The target is an HTH domain-containing protein from Allobaculum.

Target sequence: MNRNRFSEEQMTALAANPYTKAVFPTTIKFTDEFKAEFLRLYNQGCFPREIFVKLGYDPKIIGESRMSNTAYLISQSRKRHVIKEMKWPDWKAKSGHCAKSSIR

Starting antibody Fv, with heavy and light chains each numbered sequentially: VH: EVQLVESGGGLVQPGGSLRLSCAASGFPFYNVIIHWVRQAPGKGLEWVASIYRGFSGTSYADSVKGRFTISADTSKNTAYLQMNSLRAEDTAVYYCAREVSYYVDDDTLIRMLLYWGQGTLVTVSS VL: DIQMTQSPSSLSASVGDRVTITCRASQSISSSLAWYQQKPGKAPKLLIYSASTLQSGVPSRFSGSRSGTDFTLTISSLQPEDFATYYCQQGYGDTPITFGQGTKVEIK

The two are predicted to dock like this:
Amino acid sequence: MNRNRFSEEQMTALAANPYTKAVFPTTIKFTDEFKAEFLRLYNQGCFPREIFVKLGYDPKIIGESRMSNTAYLISQSRKRHVIKEMKWPDWKAKSGHCAKSSIR
Amino acid sequence: EVQLVESGGGLVQPGGSLRLSCAASGFPFYNVIIHWVRQAPGKGLEWVASIYRGFSGTSYADSVKGRFTISADTSKNTAYLQMNSLRAEDTAVYYCAREVSYYVDDDTLIRMLLYWGQGTLVTVSS
Amino acid sequence: DIQMTQSPSSLSASVGDRVTITCRASQSISSSLAWYQQKPGKAPKLLIYSASTLQSGVPSRFSGSRSGTDFTLTISSLQPEDFATYYCQQGYGDTPITFGQGTKVEIK
Repeated sequence: MNRNRFSEEQMTALAANPYTKAVFPTTIKFTDEFKAEFLRLYNQGCFPREIFVKLGYDPKIIGESRMSNTAYLISQSRKRHVIKEMKWPDWKAKSGHCAKSSIR
Repeated sequence: EVQLVESGGGLVQPGGSLRLSCAASGFPFYNVIIHWVRQAPGKGLEWVASIYRGFSGTSYADSVKGRFTISADTSKNTAYLQMNSLRAEDTAVYYCAREVSYYVDDDTLIRMLLYWGQGTLVTVSS
Repeated sequence: DIQMTQSPSSLSASVGDRVTITCRASQSISSSLAWYQQKPGKAPKLLIYSASTLQSGVPSRFSGSRSGTDFTLTISSLQPEDFATYYCQQGYGDTPITFGQGTKVEIK
């Protein structure tokens, strides 16, 4: 993992995205709207990198480690909620593809 | 492409009312910070009002407090400035602008108006 | 509120001149200062933010600097398209945004 900090130009680009809640030199925080839309696309079978691109982020700025960690954290929050509710075994074996819909 | 387009300006008599709109496109319209900035003819820029925190927070310049109300409607991608009890000194071009901000360290916030609309003219005259 | 005192209010210059515009904040604002260019009939355009960071697409002849509460915009070699009015703007913390009074740069 690189110790790269965001440059001010990179932070400006990240902050311009309304899905961004706050930007710090080494950290980006996402809005609840980002997390909800991320999870929706993730459950449709989109890969994390693809989701970041669809939501307006440059993967080269975010970085692979941060994209993977974000996906893990969002999924972990969802699993906690699902486990609390779920009484039936999962039936799904998802080979889903990211839908090419009019998301904008 | 991010765009902000103001509308609703015009000629109005003193004491009258007018509602300005700022239509946004090219980005999701929620959790953004919108400002209204005005410029009287031949004069400088004056901040008027802001809406933030998912449109639950507002602030106003003393010169317009109690007369102007800023609001936003996420479903219409539009921010509004309701102007009541208008005075001659409210005559100006009104810009909407979107703030972009980030932290350079834990305590230092950098704030700038990165995107501006073209402005809409409000003339308050008898 | 934080006052921004901008000087000069206007200046005349020729193409190729070095131009310097200053803003002084009434209190510390750290590096939370932006510079805007405005041409007649147009909205302001962001040039510099964070005191010295050049916005994307802005020519490198523009630069900004800070010394304490004093901020400077410099145009190293004035071009015909640079004749405009320039504003500084502070955005410190949660304070209301405030602008300098503006500096009109005119053809000599």

All structures and binding outcomes here are predicted by computer, and none has been measured.

## Heavy V100K

For heavy V100K, the predicted outcome is a large loss of affinity. Val100, in CDR-H3, packs against the target's helical Ala15 and Ala16. The mutant has no reliable pose, but a long, charged lysine plausibly fits this small nonpolar patch poorly.

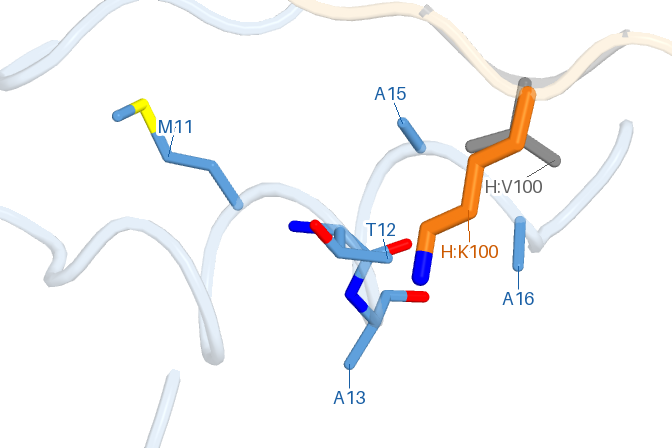
Heavy V100K overlaid on the earlier pose near target Ala15 and Ala16, with the old side chain gray, the new one orange and the target blue. Dashes in these pictures mark polar contacts in a single prediction; some don't hold up in repeat predictions, and the text doesn't count them.

## Heavy N31V

Carrying heavy N31V, the binder is expected to bind about as well as the running best. In CDR-H1, Asn31 touches target Thr31 and hydrogen bonds to Glu33, whereas valine rests against Pro18 and Trp88. Nonpolar packing seems to offset the lost bond. Asn31 stays.

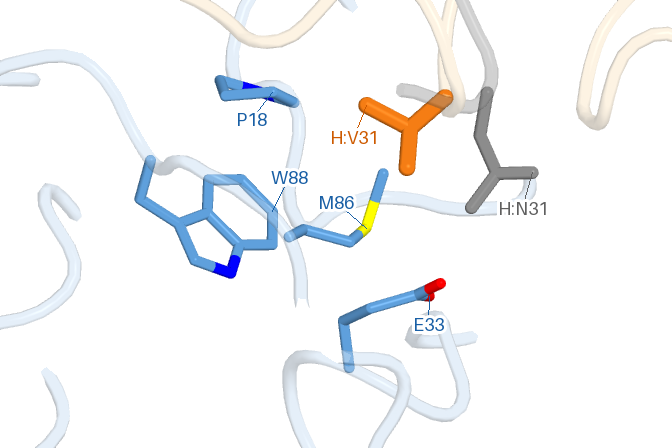
Heavy N31V near target Pro18, Glu33 and Trp88, with the old binder overlaid on the new pose.

## Heavy V100N and L114Y

Introduced together, heavy V100N and L114Y are predicted to impair binding severely. No dependable pose emerges. Asparagine puts a polar amide where valine covers the two target alanines, though enlarging Leu114, which only grazes Ala16, could also be responsible.

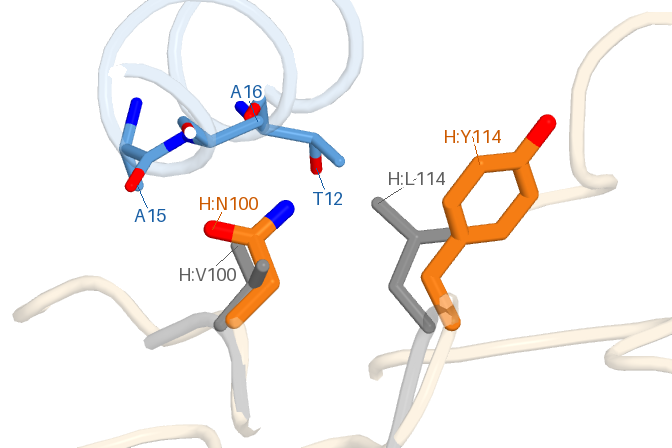
Heavy V100N and L114Y overlaid on the earlier pose near target Thr12, Ala15 and Ala16.

## Heavy S101R and Y102P

With heavy S101R and Y102P, the forecast is a steep drop in affinity. Ser101 hardly reaches target Ala15, but Tyr102 hydrogen bonds to Glu8 and packs against Glu8, Met11, Thr12 and Val23. The mutant's pose is uncertain. Proline lacks tyrosine's reach and hydroxyl, and arginine may crowd the loop.

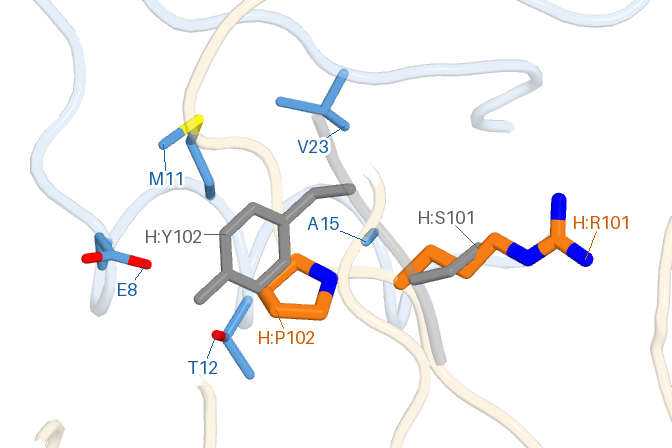
Heavy S101R and Y102P overlaid on the earlier pose near target Glu8, Met11, Thr12, Ala15 and Val23.

## Heavy V32I and V100T

Bearing heavy V32I and V100T, the Fv is predicted to be a much weaker binder than the running best. Val32 only brushes target Pro18. Threonine keeps valine's shape at 100 but adds a hydroxyl, so polarity beside the alanines is again a suspect. With two substitutions and no trustworthy pose, that remains an inference.

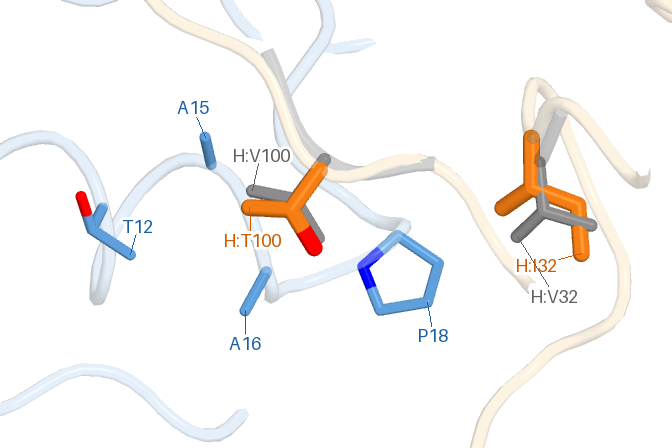
Heavy V32I and V100T overlaid on the earlier pose near target Ala15, Ala16 and Pro18.

## Heavy Y30W and V32L

In this binder, heavy Y30W and V32L are predicted to improve binding. Tyr30 hydrogen bonds to target Tyr19 and packs against it and Glu33. Tryptophan keeps only the Glu33 packing, and Leu32 makes no lasting contact. Meanwhile, heavy Asn31 trades its bond to Glu33 for one to the Pro18 backbone. CDR-H1 may be settling more favorably, but the contacts do not clearly explain the gain. Both substitutions enter the running best.

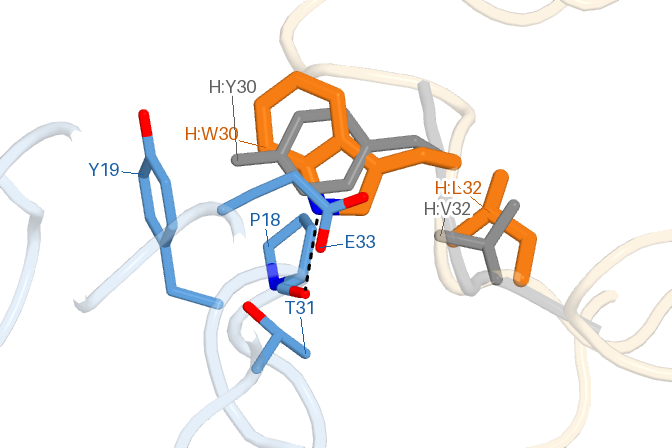
Heavy Y30W and V32L near target Pro18, Tyr19, Thr31 and Glu33.

## Heavy S101N and Y103L

For heavy S101N and Y103L, the computed result is a large loss of affinity. Like tyrosine, Leu103 pairs its backbone with target Val23 and packs on Phe24, while position 101 still just skims Ala15. Heavy Asp105 even gains a salt bridge to target Arg5. These contacts leave the loss unexplained.

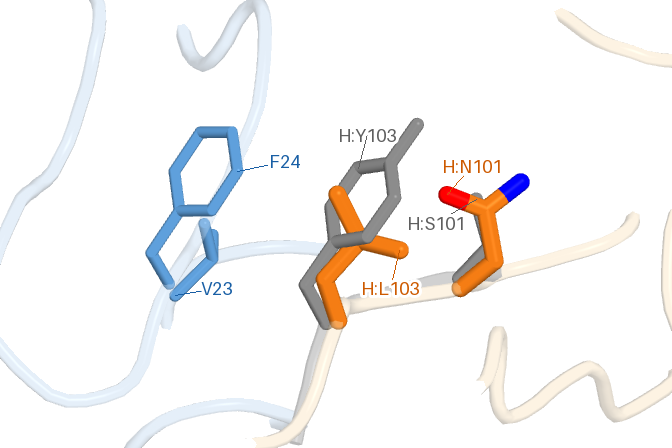
Heavy S101N and Y103L near target Val23 and Phe24.

## Heavy F27Y and N31L

Carrying heavy F27Y and N31L, the binder is expected to be stronger than the running best. Tyr27 keeps phenylalanine's contact with target Pro18 and adds Tyr19. Leu31 gives up asparagine's bonds to the Pro18 and Thr20 backbone and packs against Pro18, Tyr19 and Glu33. Heavy Val2, Trp30 and Thr74 also pick up target Pro18, Trp91 and Pro89, respectively. Broader nonpolar coverage of these ring-rich loops may explain the gain, though neither substitution can be credited alone. Both are kept.

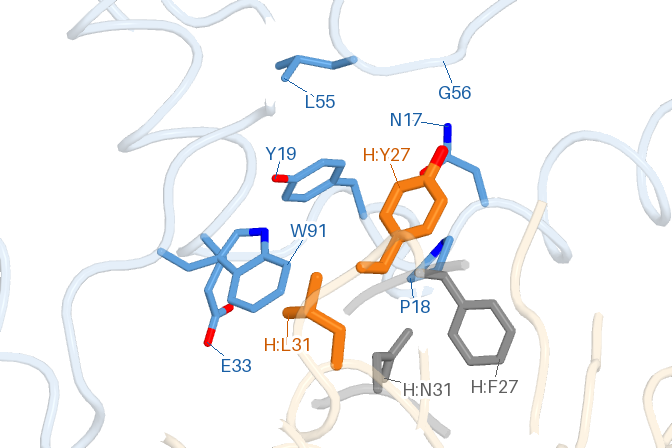
Heavy F27Y and N31L near target Pro18, Tyr19, Glu33 and Trp91.

## Heavy S101R and Y103L

Added to this binder, heavy S101R and Y103L are predicted to impair binding greatly, and no pose is convincing. Both mutants with Leu103 fare badly, suggesting that target Phe24 prefers an aromatic partner. However, both also enlarge Ser101, which could equally be the cause.

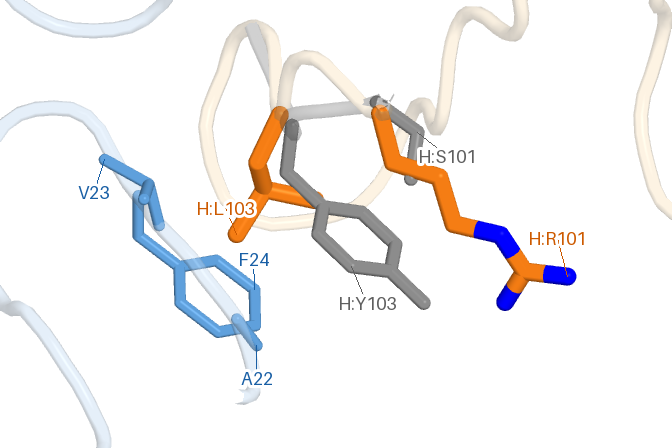
Heavy S101R and Y103L overlaid on the earlier pose near target Val23 and Phe24.

## Light Y49F

For light Y49F, the prediction is essentially no change in affinity. This framework tyrosine packs on target Thr12 and hydrogen bonds to it. Phenylalanine loses the bond but packs on both Thr12 and Glu8, so the hydroxyl appears dispensable. The running best retains Tyr49.

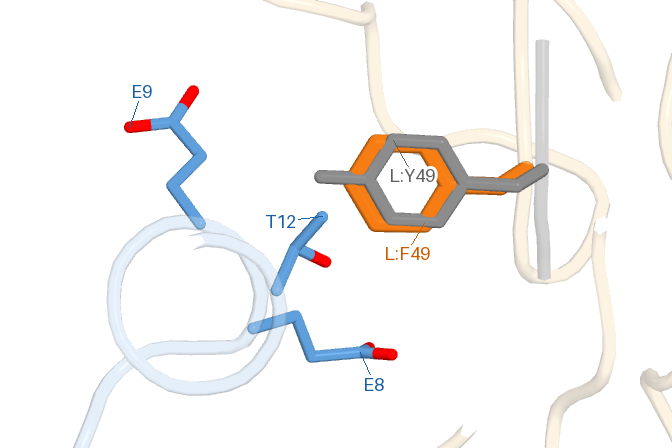
Light Y49F near target Glu8, Glu9 and Thr12.

## Heavy G54Y and D106S

With heavy G54Y and D106S, the Fv is modelled as a far weaker binder than the running best. Gly54, in CDR-H2, scarcely meets target Trp88, whereas tyrosine packs on Lys21 and Thr31 and bonds to the Asp32 backbone. Ser106 loses aspartate's faint contact with Phe24. The pose shifts, separating heavy Val2 from Pro18, and heavy Pro28 and Trp30 from Trp91. The new contacts may come at the expense of more valuable ones.

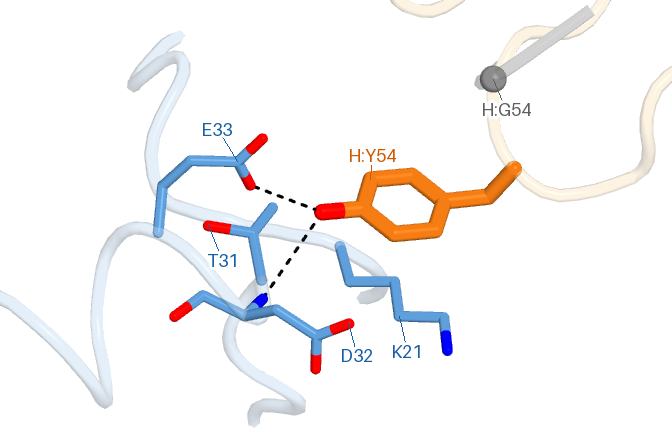
Heavy G54Y near target Lys21, Thr31 and Asp32, with the old binder overlaid on the new pose.

## Heavy P28D and Y102T

Introducing heavy P28D and Y102T is predicted to weaken binding sharply. The mutant cannot be placed reliably. Aspartate puts a charge where proline lies against target Trp91, and threonine is probably too short to span Glu8, Met11 and Thr12 as tyrosine does. Either could hurt.

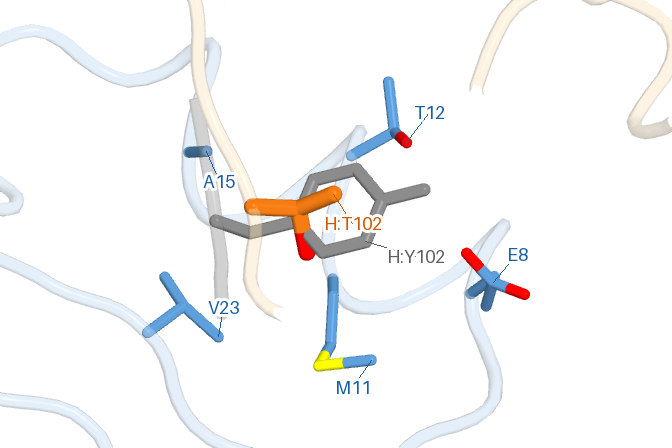
Heavy Y102T overlaid on the earlier pose near target Glu8, Met11 and Thr12.

## Heavy L31V and Y103P

For heavy L31V and Y103P, the expected outcome is a major loss of affinity. There is no credible pose. Valine shortens the side chain facing target Pro18, Tyr19 and Glu33, but it was tolerated in the starting design. Proline is the likelier problem, since it removes the aromatic ring beside Phe24 and lacks a backbone NH, which could disrupt pairing with Val23.

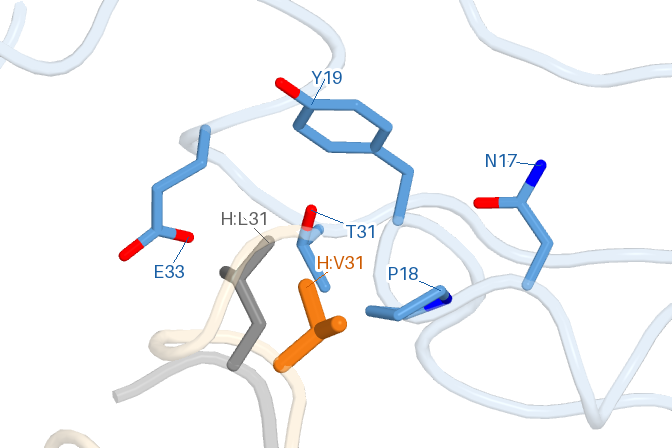
Heavy L31V overlaid on the earlier pose near target Pro18, Tyr19 and Glu33.

## Heavy P28F and W30V

Carrying heavy P28F and W30V, the binder is predicted to be much weaker than the running best. Pro28 packs on target Trp91, and Trp30 on both Trp88 and Trp91, but neither replacement holds a stable contact. Heavy Val2 and Thr74 lose their partners too, although Tyr102 regains target Val23. Hydrophobicity alone seems insufficient here without the matching shape.

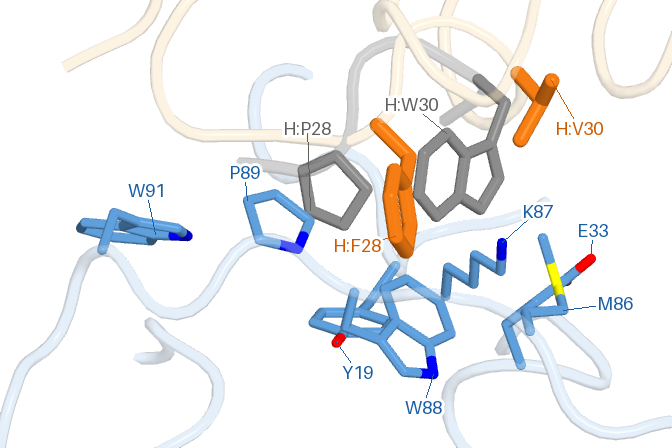
Heavy P28F and W30V near target Trp88, Pro89 and Trp91.

## Light T53I

When introduced into this binder, light T53I is predicted to improve binding. Thr53, in CDR-L2, packs on target Glu9, and isoleucine reaches both Glu8 and Glu9. Glutamate has a nonpolar stretch below its charged tip, which the larger hydrocarbon side chain may cover better. Ile53 joins the running best.

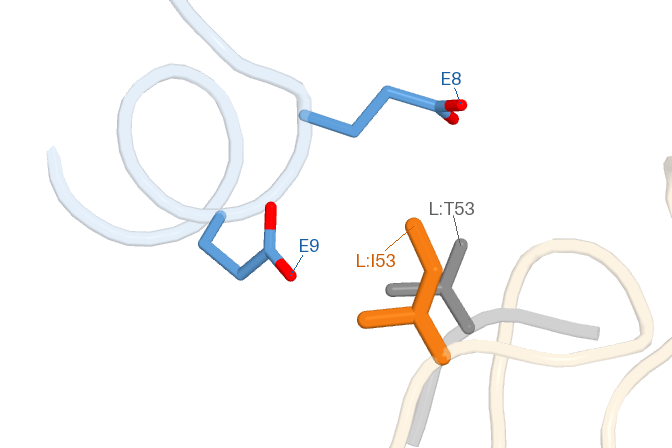
Light T53I near target Glu8 and Glu9.

## Heavy Y102G

For heavy Y102G, the predicted outcome is a large loss of affinity, with no well-defined pose. Glycine removes the side chain that bonds to target Glu8 and packs along Glu8, Met11 and Thr12, and it may also loosen the loop. Made alone, this substitution supports an anchoring role for Tyr102.

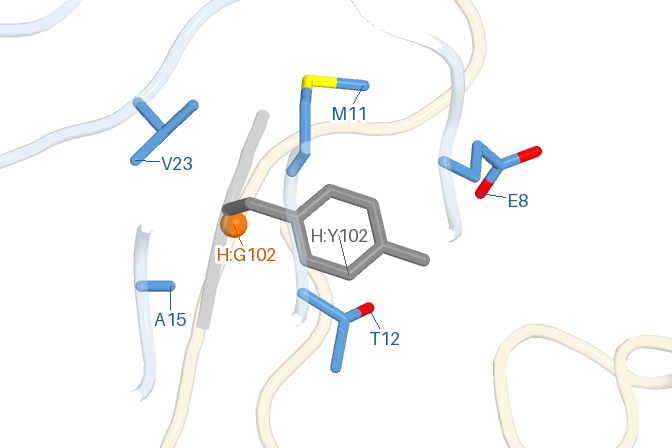
Heavy Y102G overlaid on the earlier pose near target Glu8, Met11 and Thr12.

## What this target wants

The best design carries heavy F27Y, Y30W, N31L and V32L with light T53I. It has a confidently modelled interface and is predicted to bind far better than the starting Fv.

Final sequence: VH: EVQLVESGGGLVQPGGSLRLSCAASGYPFWLLIIHWVRQAPGKGLEWVASIYRGFSGTSYADSVKGRFTISADTSKNTAYLQMNSLRAEDTAVYYCAREVSYYVDDDTLIRMLLYWGQGTLVTVSS VL: DIQMTQSPSSLSASVGDRVTITCRASQSISSSLAWYQQKPGKAPKLLIYSASILQSGVPSRFSGSRSGTDFTLTISSLQPEDFATYYCQQGYGDTPITFGQGTKVEIK

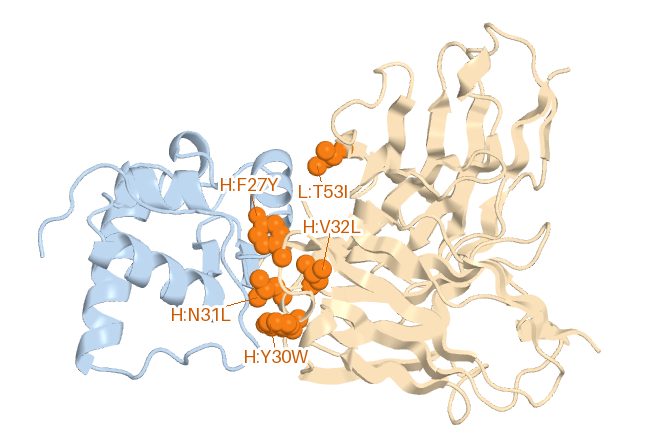
The whole final complex, with the target pale blue, the binder pale orange and side chains that differ from the start as orange spheres.

The predictions favor preserving the core of CDR-H3: a compact, nonpolar heavy Val100 against target Ala15 and Ala16, and heavy Tyr102 along the helix at Glu8, Met11 and Thr12. Heavy Arg98 bonds to the backbone of those alanines, and Tyr103 pairs with the Val23 strand beside Phe24, though neither was tested alone.

In CDR-H1, they favor rings and nonpolar side chains, with Tyr27, Leu31 and Leu32 around target Pro18, Pro28 on Trp91, and Trp30 packing on Trp88 while bonding to Glu33. On the light chain, either tyrosine or phenylalanine at 49 suits target Thr12, and isoleucine at 53 suits Glu8 and Glu9.

They argue against charge at heavy 100 and removing the side chain at heavy 102. Less firmly, because the evidence comes from paired substitutions, they discourage polar residues at heavy 100, larger ones at 101, losing the rings at 30 or 103, replacing Pro28, and adding bulk at 54.